The target is the DNA/RNA nuclease SfsA from Phenylobacterium sp.

Target sequence: MHPNRLVAEALAADHFPELTGYASHRREVRYGANSRVDFLLEAPDRPPCWLEVKNCHLRRTGTLAEFPDCVAARSLKHLRELTAMVEAGQRAVMLFVIQRTDCDAFSACADLDPAYARGLTEAAARGVEVLAYDCEITTEAVRIAAPVPWAGANLAAA

Starting minibinder sequence: QNFEYYYYYFQNYLDEFIDNAVEYYRERREAGMDDRRAERELERVIREGNEAYDREMARLLRLRRRLEA

Here is the predicted structure of the unmutated complex.
């Protein structure tokens, strides 16, 4: 499933406690130089929320989900664009969707893409919110399910 | 070999594989397959597909490291 369909369904169901209170959302909204954010969440009494979505499926160690599985220059550009929105007084969220049921933590792949790993930590330190969610997979549907902790958050706290 | 080609190939395969497995067992349930059996078989198929993905990505990442060395 393309993760944006899963996220759209979860937004419509008000599934994310972190993203409550928005009256509407729009998909594929232009921002930055030549980018489109996956979702723009809006409400009349607050700044808009710029929401980027990445699929996350790599599992190399135990139950750890990792992103990216190759150098992701475009994804790093998106982190910088999200950071710019936060610095302009708006809200920005990087959401990783883990379409599997056997992971209980999320981390950036510092060995496969050190620039992205540093970029994620820096974006978070400057106010970009980092979220990860897994999915349930049943004969009825694939659906966004439970939050998965970001292992890299400890580095930012130190 | 083109690493980006294999990367996009595996991403598309995985997205379609999950959806196809869910749809297949949904249809089997609607045609009379026992619900618990259908869920159990779907879980097995998803597990096996993830194991295959994990193996192939490990192979691809080893190849990438050899080419970069």
């Amino acid at each position: 499933m393309h993760p944006n369909r899963l996220v759209a369904e979860a937004l419509a169901a008000d599934h994310f406690p972190e993203l409550t209170g928005y009256a509407s959302h729009r998909r594929e909204v232009r921002y930055g130089a030549n980018s489109r954010v996956d979702f723009l969440l809006e409400a009349p009494d607050r700044p808009p929320c710029w929401l980027e979505v990445k699929n996350c499926h790599l599992r190399r160690t135990g139950t750890l989900a990792e992103f990216p599985d190759c150098v992701a220059a475009r994804s790093l550009k998106h982190l910088r664009e999200l950071t710019a929105m936060v610095e302009a007084g708006q809200r920005a969220v990087m959401l990783f969707v883990i379409q599997r049921t056997d992971c209980d933590a999320f981390s950036a792949c510092a060995d496969l893409d050190p620039a992205y790993a540093r970029g994620l930590t820096e974006a978070a330190a400057r106010g970009v919110e980092v979220l990860a969610y897994d999915c349930e997979i049943t004969t009825e549907a694939v659906r966004i399910a439970a939050p998965v902790p970001w292992a890299g958050a400890n580095l930012a706290a130190a | 070999q083109n690493f980006e080609y294999y990367y996009y190939y595996f991403q598309n395969y995985l997205d379609e594989f999950i959806d196809n497995a869910v749809e297949y067992y949904r249809e089997r349930r609607e045609a009379g397959m026992d619900d618990r059996r259908a869920e159990r078989e779907l879980e097995r198929v998803i597990r096996e597909g993830n194991e295959a993905y994990d193996r192939e990505m490990a192979r691809l990442l080893r190849l990438r490291r050899r080419l970069e060395a």

Nothing here was measured: every structure and every effect on binding is a model's prediction.

## Mutant 1: Y25F, R64K

Under Y25F and R64K, the binder's predicted affinity hardly moves. Binder residue 25 only grazes the target's Thr139, with or without its hydroxyl. Lys64 gives up the hydrogen bond that Arg64 makes to the target backbone at Leu112, which suggests that this bond contributes little. The starting design remains the incumbent, meaning the best so far.

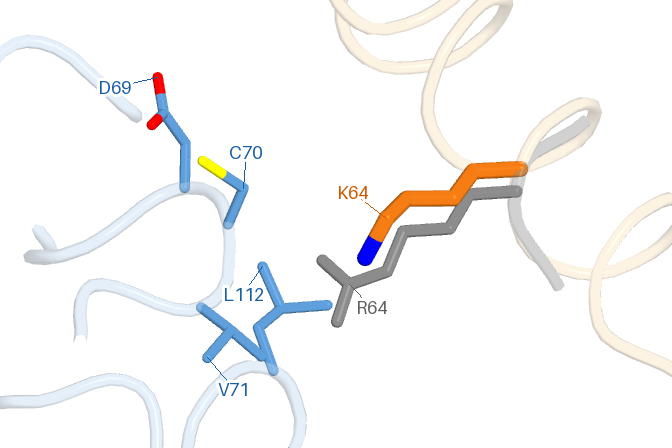
R64K near target Asp69, Cys70, Val71 and Leu112, with the old side chain gray, the new one orange and target residues blue. Each close-up shows one of several predicted models, with close polar atoms joined by dashes; some don't hold up in repeat predictions, and the text doesn't count them.

## Mutant 2: L14M, I46L

The variant carrying L14M and I46L is predicted to be a stronger binder than the incumbent. Both positions keep their partners: Met14 rests against the target's His57, and Leu46 against its Ile137. Elsewhere, binder Asp15 gains a hydrogen bond to Gln99, while Leu42 slips off Ile137. Reshaping greasy side chains may improve the fit, though neither mutation can be credited alone. Both are carried forward.

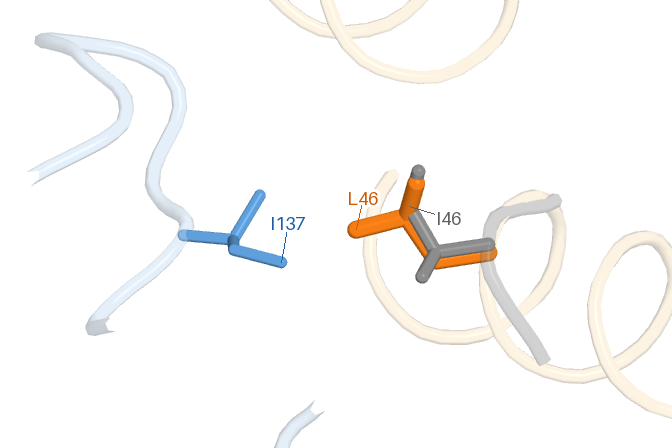
I46L beside target Ile137.

## Mutant 3: L42V, N50E

Relative to the new incumbent, L42V with N50E seems to strongly disfavor complex formation. No reliable pose emerges, so we can read only the old contacts. Leu42 lies against the target's Thr138 and Thr139, while Asn50 hydrogen-bonds to its His57 and leans on Arg100. Shortening one side chain and charging the other may disturb both patches.

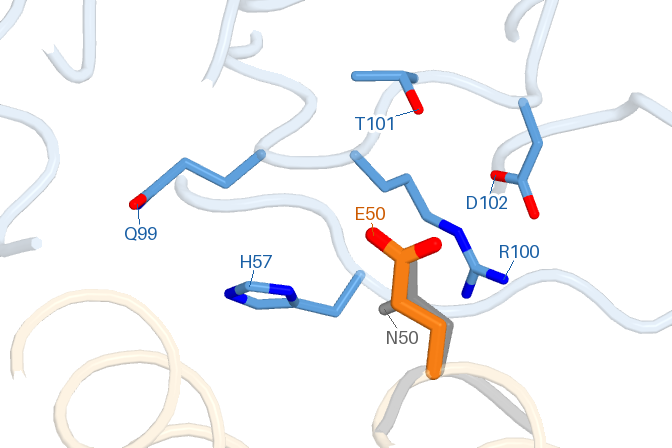
N50E with target His57, Gln99, Arg100, Thr101 and Asp102.

## Mutant 4: V22I, L42K

Introducing V22I and L42K sharply decreases predicted affinity. Ile22 trades the target's Ala141 for Ile137, and Lys42 adds a hydrogen bond to the Ile137 backbone. However, the binder's Ile18 and Leu46 both lose their hold on that residue. Extra bulk and a charge probably disrupt a snug nonpolar cluster, at a cost the new bond cannot repay.

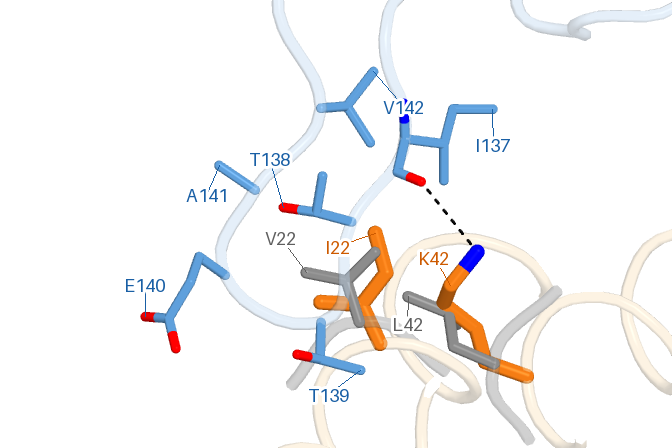
V22I and L42K along the target stretch from Ile137 to Val142.

## Mutant 5: E39Q, L46R

Grafting E39Q and L46R onto the incumbent loosens its modelled grip. Binder Glu39 hydrogen-bonds to both the side chain and backbone of target Thr139, whereas Gln39 bonds to the backbone of Ile137 and Thr139. Arg46 still touches Ile137 and reaches Thr101 with a hydrogen bond. Even so, a charged group may be a poor substitute for leucine beside an isoleucine.

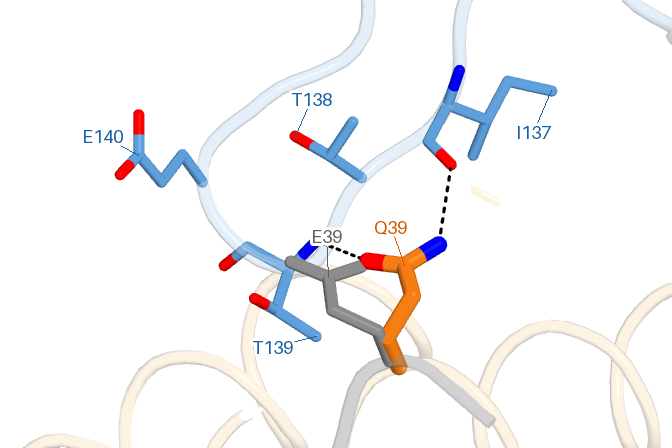
E39Q facing target Ile137, Thr138, Thr139 and Glu140.

## Mutant 6: Y7G, Q11V, F17Y

With Y7G, Q11V and F17Y, computed affinity stays about level. Removing the binder's Tyr7 ring sacrifices packing against the target's Pro68 and Cys70. Val11 touches Asn55 as glutamine does, and position 17 has no lasting partner either way. The ring may be dispensable, or new contacts from binder Ile18 to Gln99 and Tyr53 to Leu58 may compensate. The incumbent stays.

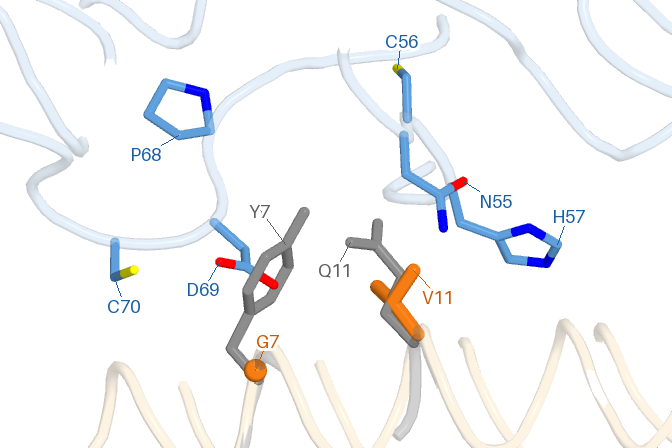
Q11V and Y7G near target Asn55, His57, Pro68, Asp69 and Cys70.

## Mutant 7: D15H, E39Q, R64L

The D15H, E39Q and R64L variant is expected to bind about as well as the incumbent, and is not kept. His15 preserves the main-chain hydrogen bond to the target's Met1 and the bond to Asn55, but packs against Gln99 instead of bonding to it. Leu64 lets go of target Leu112, again with little apparent cost. E39Q seems tolerated here, pointing to L46R as the likelier liability in mutant 5.

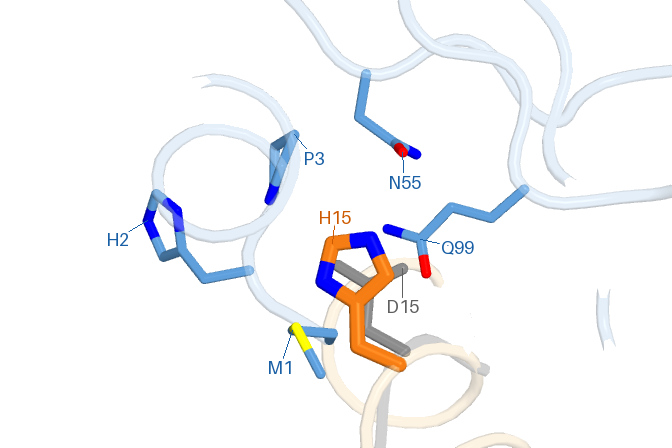
D15H with target Met1, His2, Pro3, Asn55 and Gln99.

## Mutant 8: L42N, N50E

Together, L42N and N50E appear to weigh heavily against complex formation, and the model finds no trustworthy pose. Polar asparagine is presumably a poor match for the target threonines' methyl groups. Glutamate at binder position 50 might be expected to attract the target's Arg100, but Asp102 is also nearby and could repel it. As in mutant 3, the two positions cannot be judged separately.

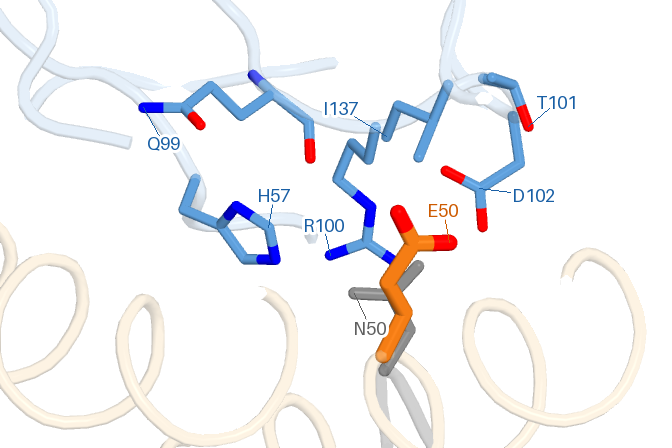
N50E laid onto the earlier design's pose, near target His57, Gln99, Arg100 and Asp102.

## Mutant 9: E4N, R29E, N50I

Introducing E4N, R29E and N50I greatly lowers predicted affinity. Binder position 4 loses only a glancing contact. Glu29 still bonds to target Thr139, but the charge reversal removes the salt bridge to Glu140. Ile50 stays against Arg100 yet cannot hydrogen-bond to His57, and binder Asp54 ends up close to the like-charged Asp102. Any of these polar mismatches could contribute.

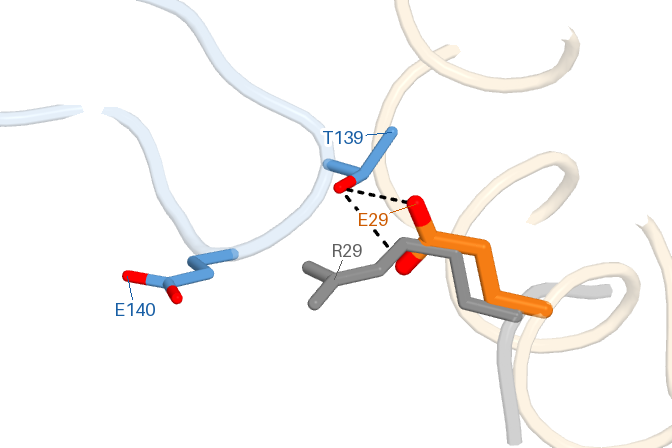
R29E beside target Thr139 and Glu140.

## Mutant 10: Y8F, E39Q

Adding Y8F and E39Q leaves the modelled grip essentially unchanged, so neither is kept. Binder Tyr8 only brushes the target, whereas Phe8 settles against its Val71. Gln39 again bonds to the backbone of target Ile137 and Thr139. Position 39 apparently needs no negative charge, perhaps because an amide can also engage this exposed main chain.

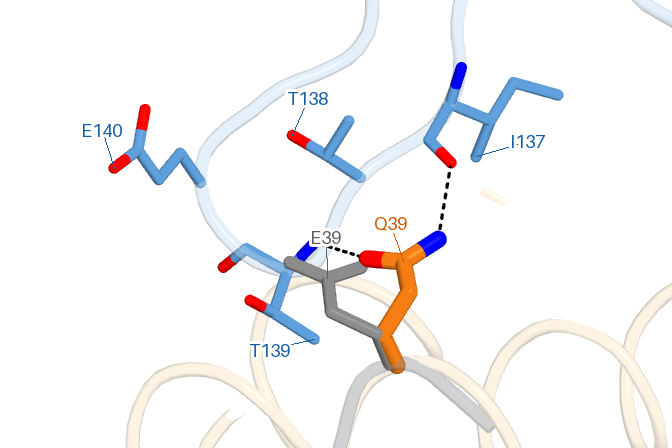
E39Q alongside the target stretch from Ile137 to Glu140.

## Mutant 11: A38L, L42V, L46S

Under A38L, L42V and L46S, predicted affinity falls steeply. Binder residue 38 stays at the fringe of the interface. Val42 still meets the target's Thr138 and Thr139 and also touches Ile137, but small, polar Ser46 scarcely reaches Ile137. Shrinking both leucines probably leaves this patch underfilled. Binder Arg26 and Arg29 also lose some of their contact with Thr139.

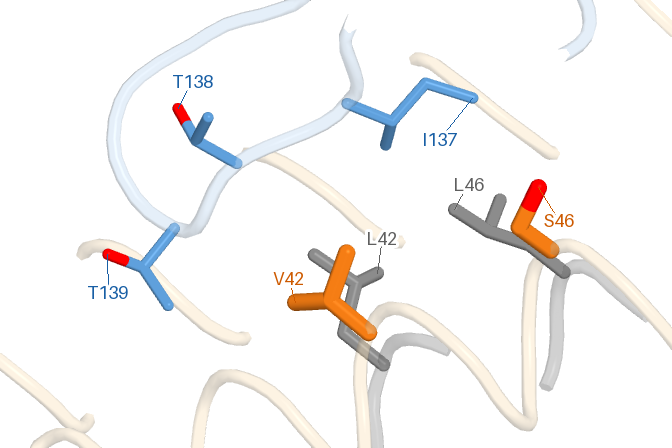
L42V and L46S opposite target Ile137, Thr138 and Thr139.

## Mutant 12: Y8Q, R26N

With Y8Q and R26N, the design is predicted to be about as effective a binder as the incumbent, which stays. Gln8 gives up only faint contacts. Binder Arg26 hydrogen-bonds to the target backbone at Thr139 and Glu140, and the shorter Asn26 keeps the Thr139 bond. A neutral polar side chain appears sufficient here.

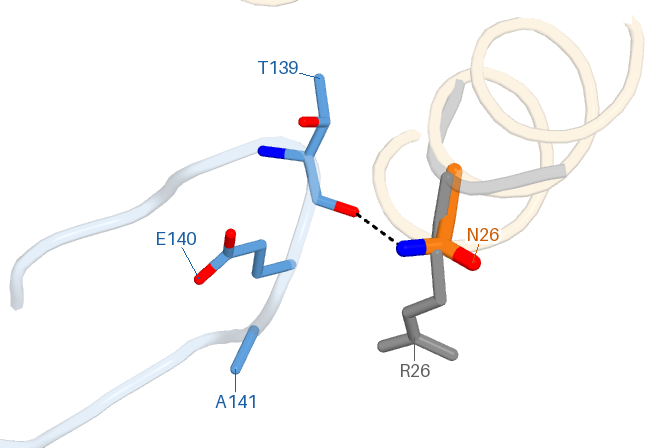
R26N near target Thr139, Glu140 and Ala141.

## Mutant 13: F3R, Y8L, I18L

Relative to the incumbent, F3R, Y8L and I18L seem to disfavor complex formation. Arg3 abandons the phenylalanine's packing against target Cys70, and Leu8 has no lasting partner. Leu18 keeps Ile137 and adds Gln99 and Val142, while binder Asp15 loses its bond to Gln99. Position 8 has tolerated other changes, so the lost ring or the altered shape at 18 is more suspect.

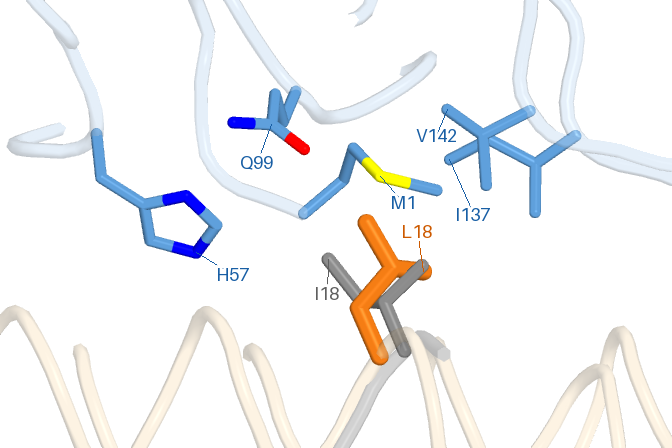
I18L among target Met1, His57, Gln99, Ile137 and Val142.

## Mutant 14: M33E, M57I

Introducing M33E and M57I has no clear effect on computed affinity, and both are set aside. Binder residue 33 sits in a loop and makes no stable target contact in either form. On the second helix, Met57 lies against the target's Leu58, which the shorter Ile57 only skims. That nonpolar contact seems to be a minor one.

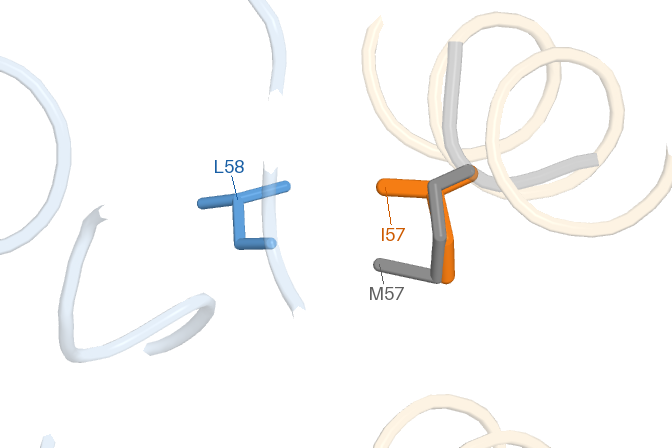
M57I beside target Leu58.

## Mutant 15: D19A, R28Q, A58T

Grafting D19A, R28Q and A58T onto the incumbent improves its predicted grip. Ala19 forfeits a hydrogen bond to the backbone of the target's Met1 but still packs against that residue. Position 28 has no steady partner, and Thr58 reaches target Arg60, which alanine does not.

Elsewhere, binder Tyr7 gains a bond to the Pro68 backbone, Ile18 meets Gln99 and Tyr53 meets Leu58. Binder Asp15 loses its bond to Gln99, and Asp54 its salt bridge to Arg59. The gain may reflect better overall seating, and no single mutation can claim it. All three are carried forward.

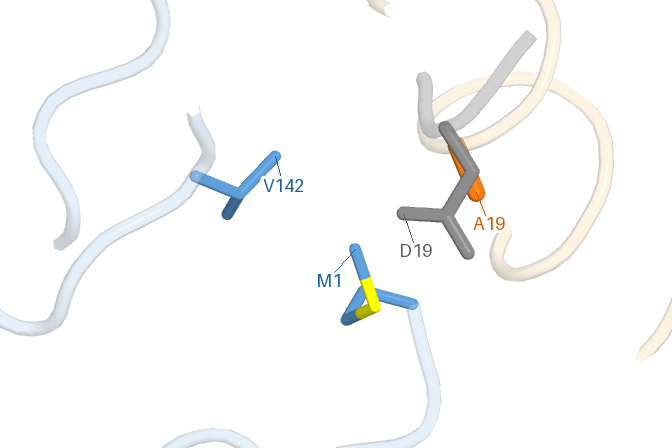
D19A near target Met1 and Val142.

## Mutant 16: V22I, N50Y, T58I

Under V22I, N50Y and T58I, predicted affinity moves downward. The new side chains are well connected: Tyr50 keeps the bond to target His57 and adds one to the Gln99 backbone, while Ile58 touches Leu58 as well as Arg60. However, Ile22 again shifts from Ala141 to Ile137, and binder Ile18 loses Ile137, as in mutant 4, along with Gln99. Crowding is a plausible cause, and the mutations are dropped.

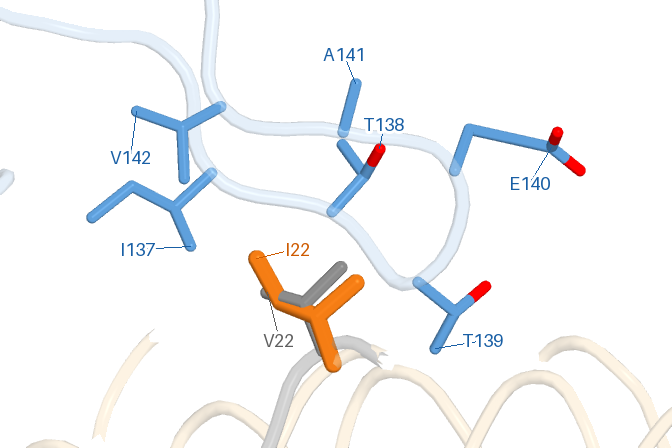
V22I against the target stretch from Ile137 to Val142.

## What the target asks of a binder

The best design is mutant 15, which carries L14M, D19A, R28Q, I46L and A58T. It is predicted to bind far better than the starting design, with a confidently modelled interface.

Final sequence: QNFEYYYYYFQNYMDEFIANAVEYYREQREAGMDDRRAERELERVLREGNEAYDREMTRLLRLRRRLEA

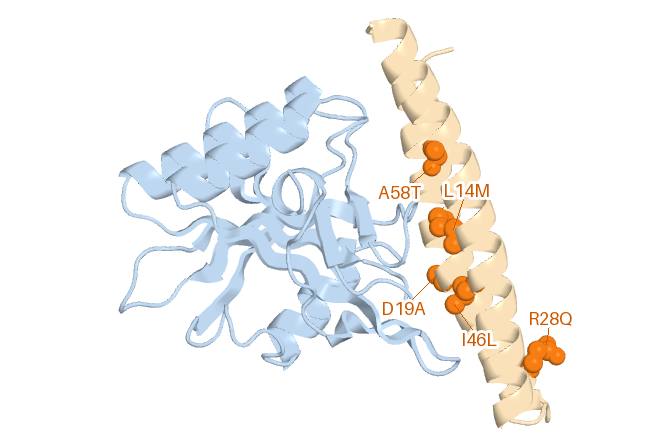
The final complex, with the target pale blue, the binder pale orange and side chains that differ from the start as orange spheres.

The predictions favor a closely fitted nonpolar cluster over the target stretch from Ile137 to Ala141, built from binder Ile18, Val22, Leu42 and Leu46. Designs with charged or polar residues at 42 or 46, a smaller one at 42, or a larger one at 22 all fare worse.

Around the target's His57, the models favor binder Met14 for packing and small, neutral Asn50 for hydrogen bonding. Every design that replaces Asn50 loses ground, though always with other mutations present. Charges are best kept complementary, with binder Arg29 facing Glu140 and Asp54 facing Arg100.

Binder positions 26 and 39 suit polar groups, charged or neutral, that reach the target backbone, and position 15 accepts aspartate or histidine beside Met1 and Asn55. Ala19 and Thr58 belong to a favored combination, while positions 7, 8, 57 and 64 look permissive. Above all, the predictions argue against adding hydrogen bonds or bulk at the expense of the packing around Ile137.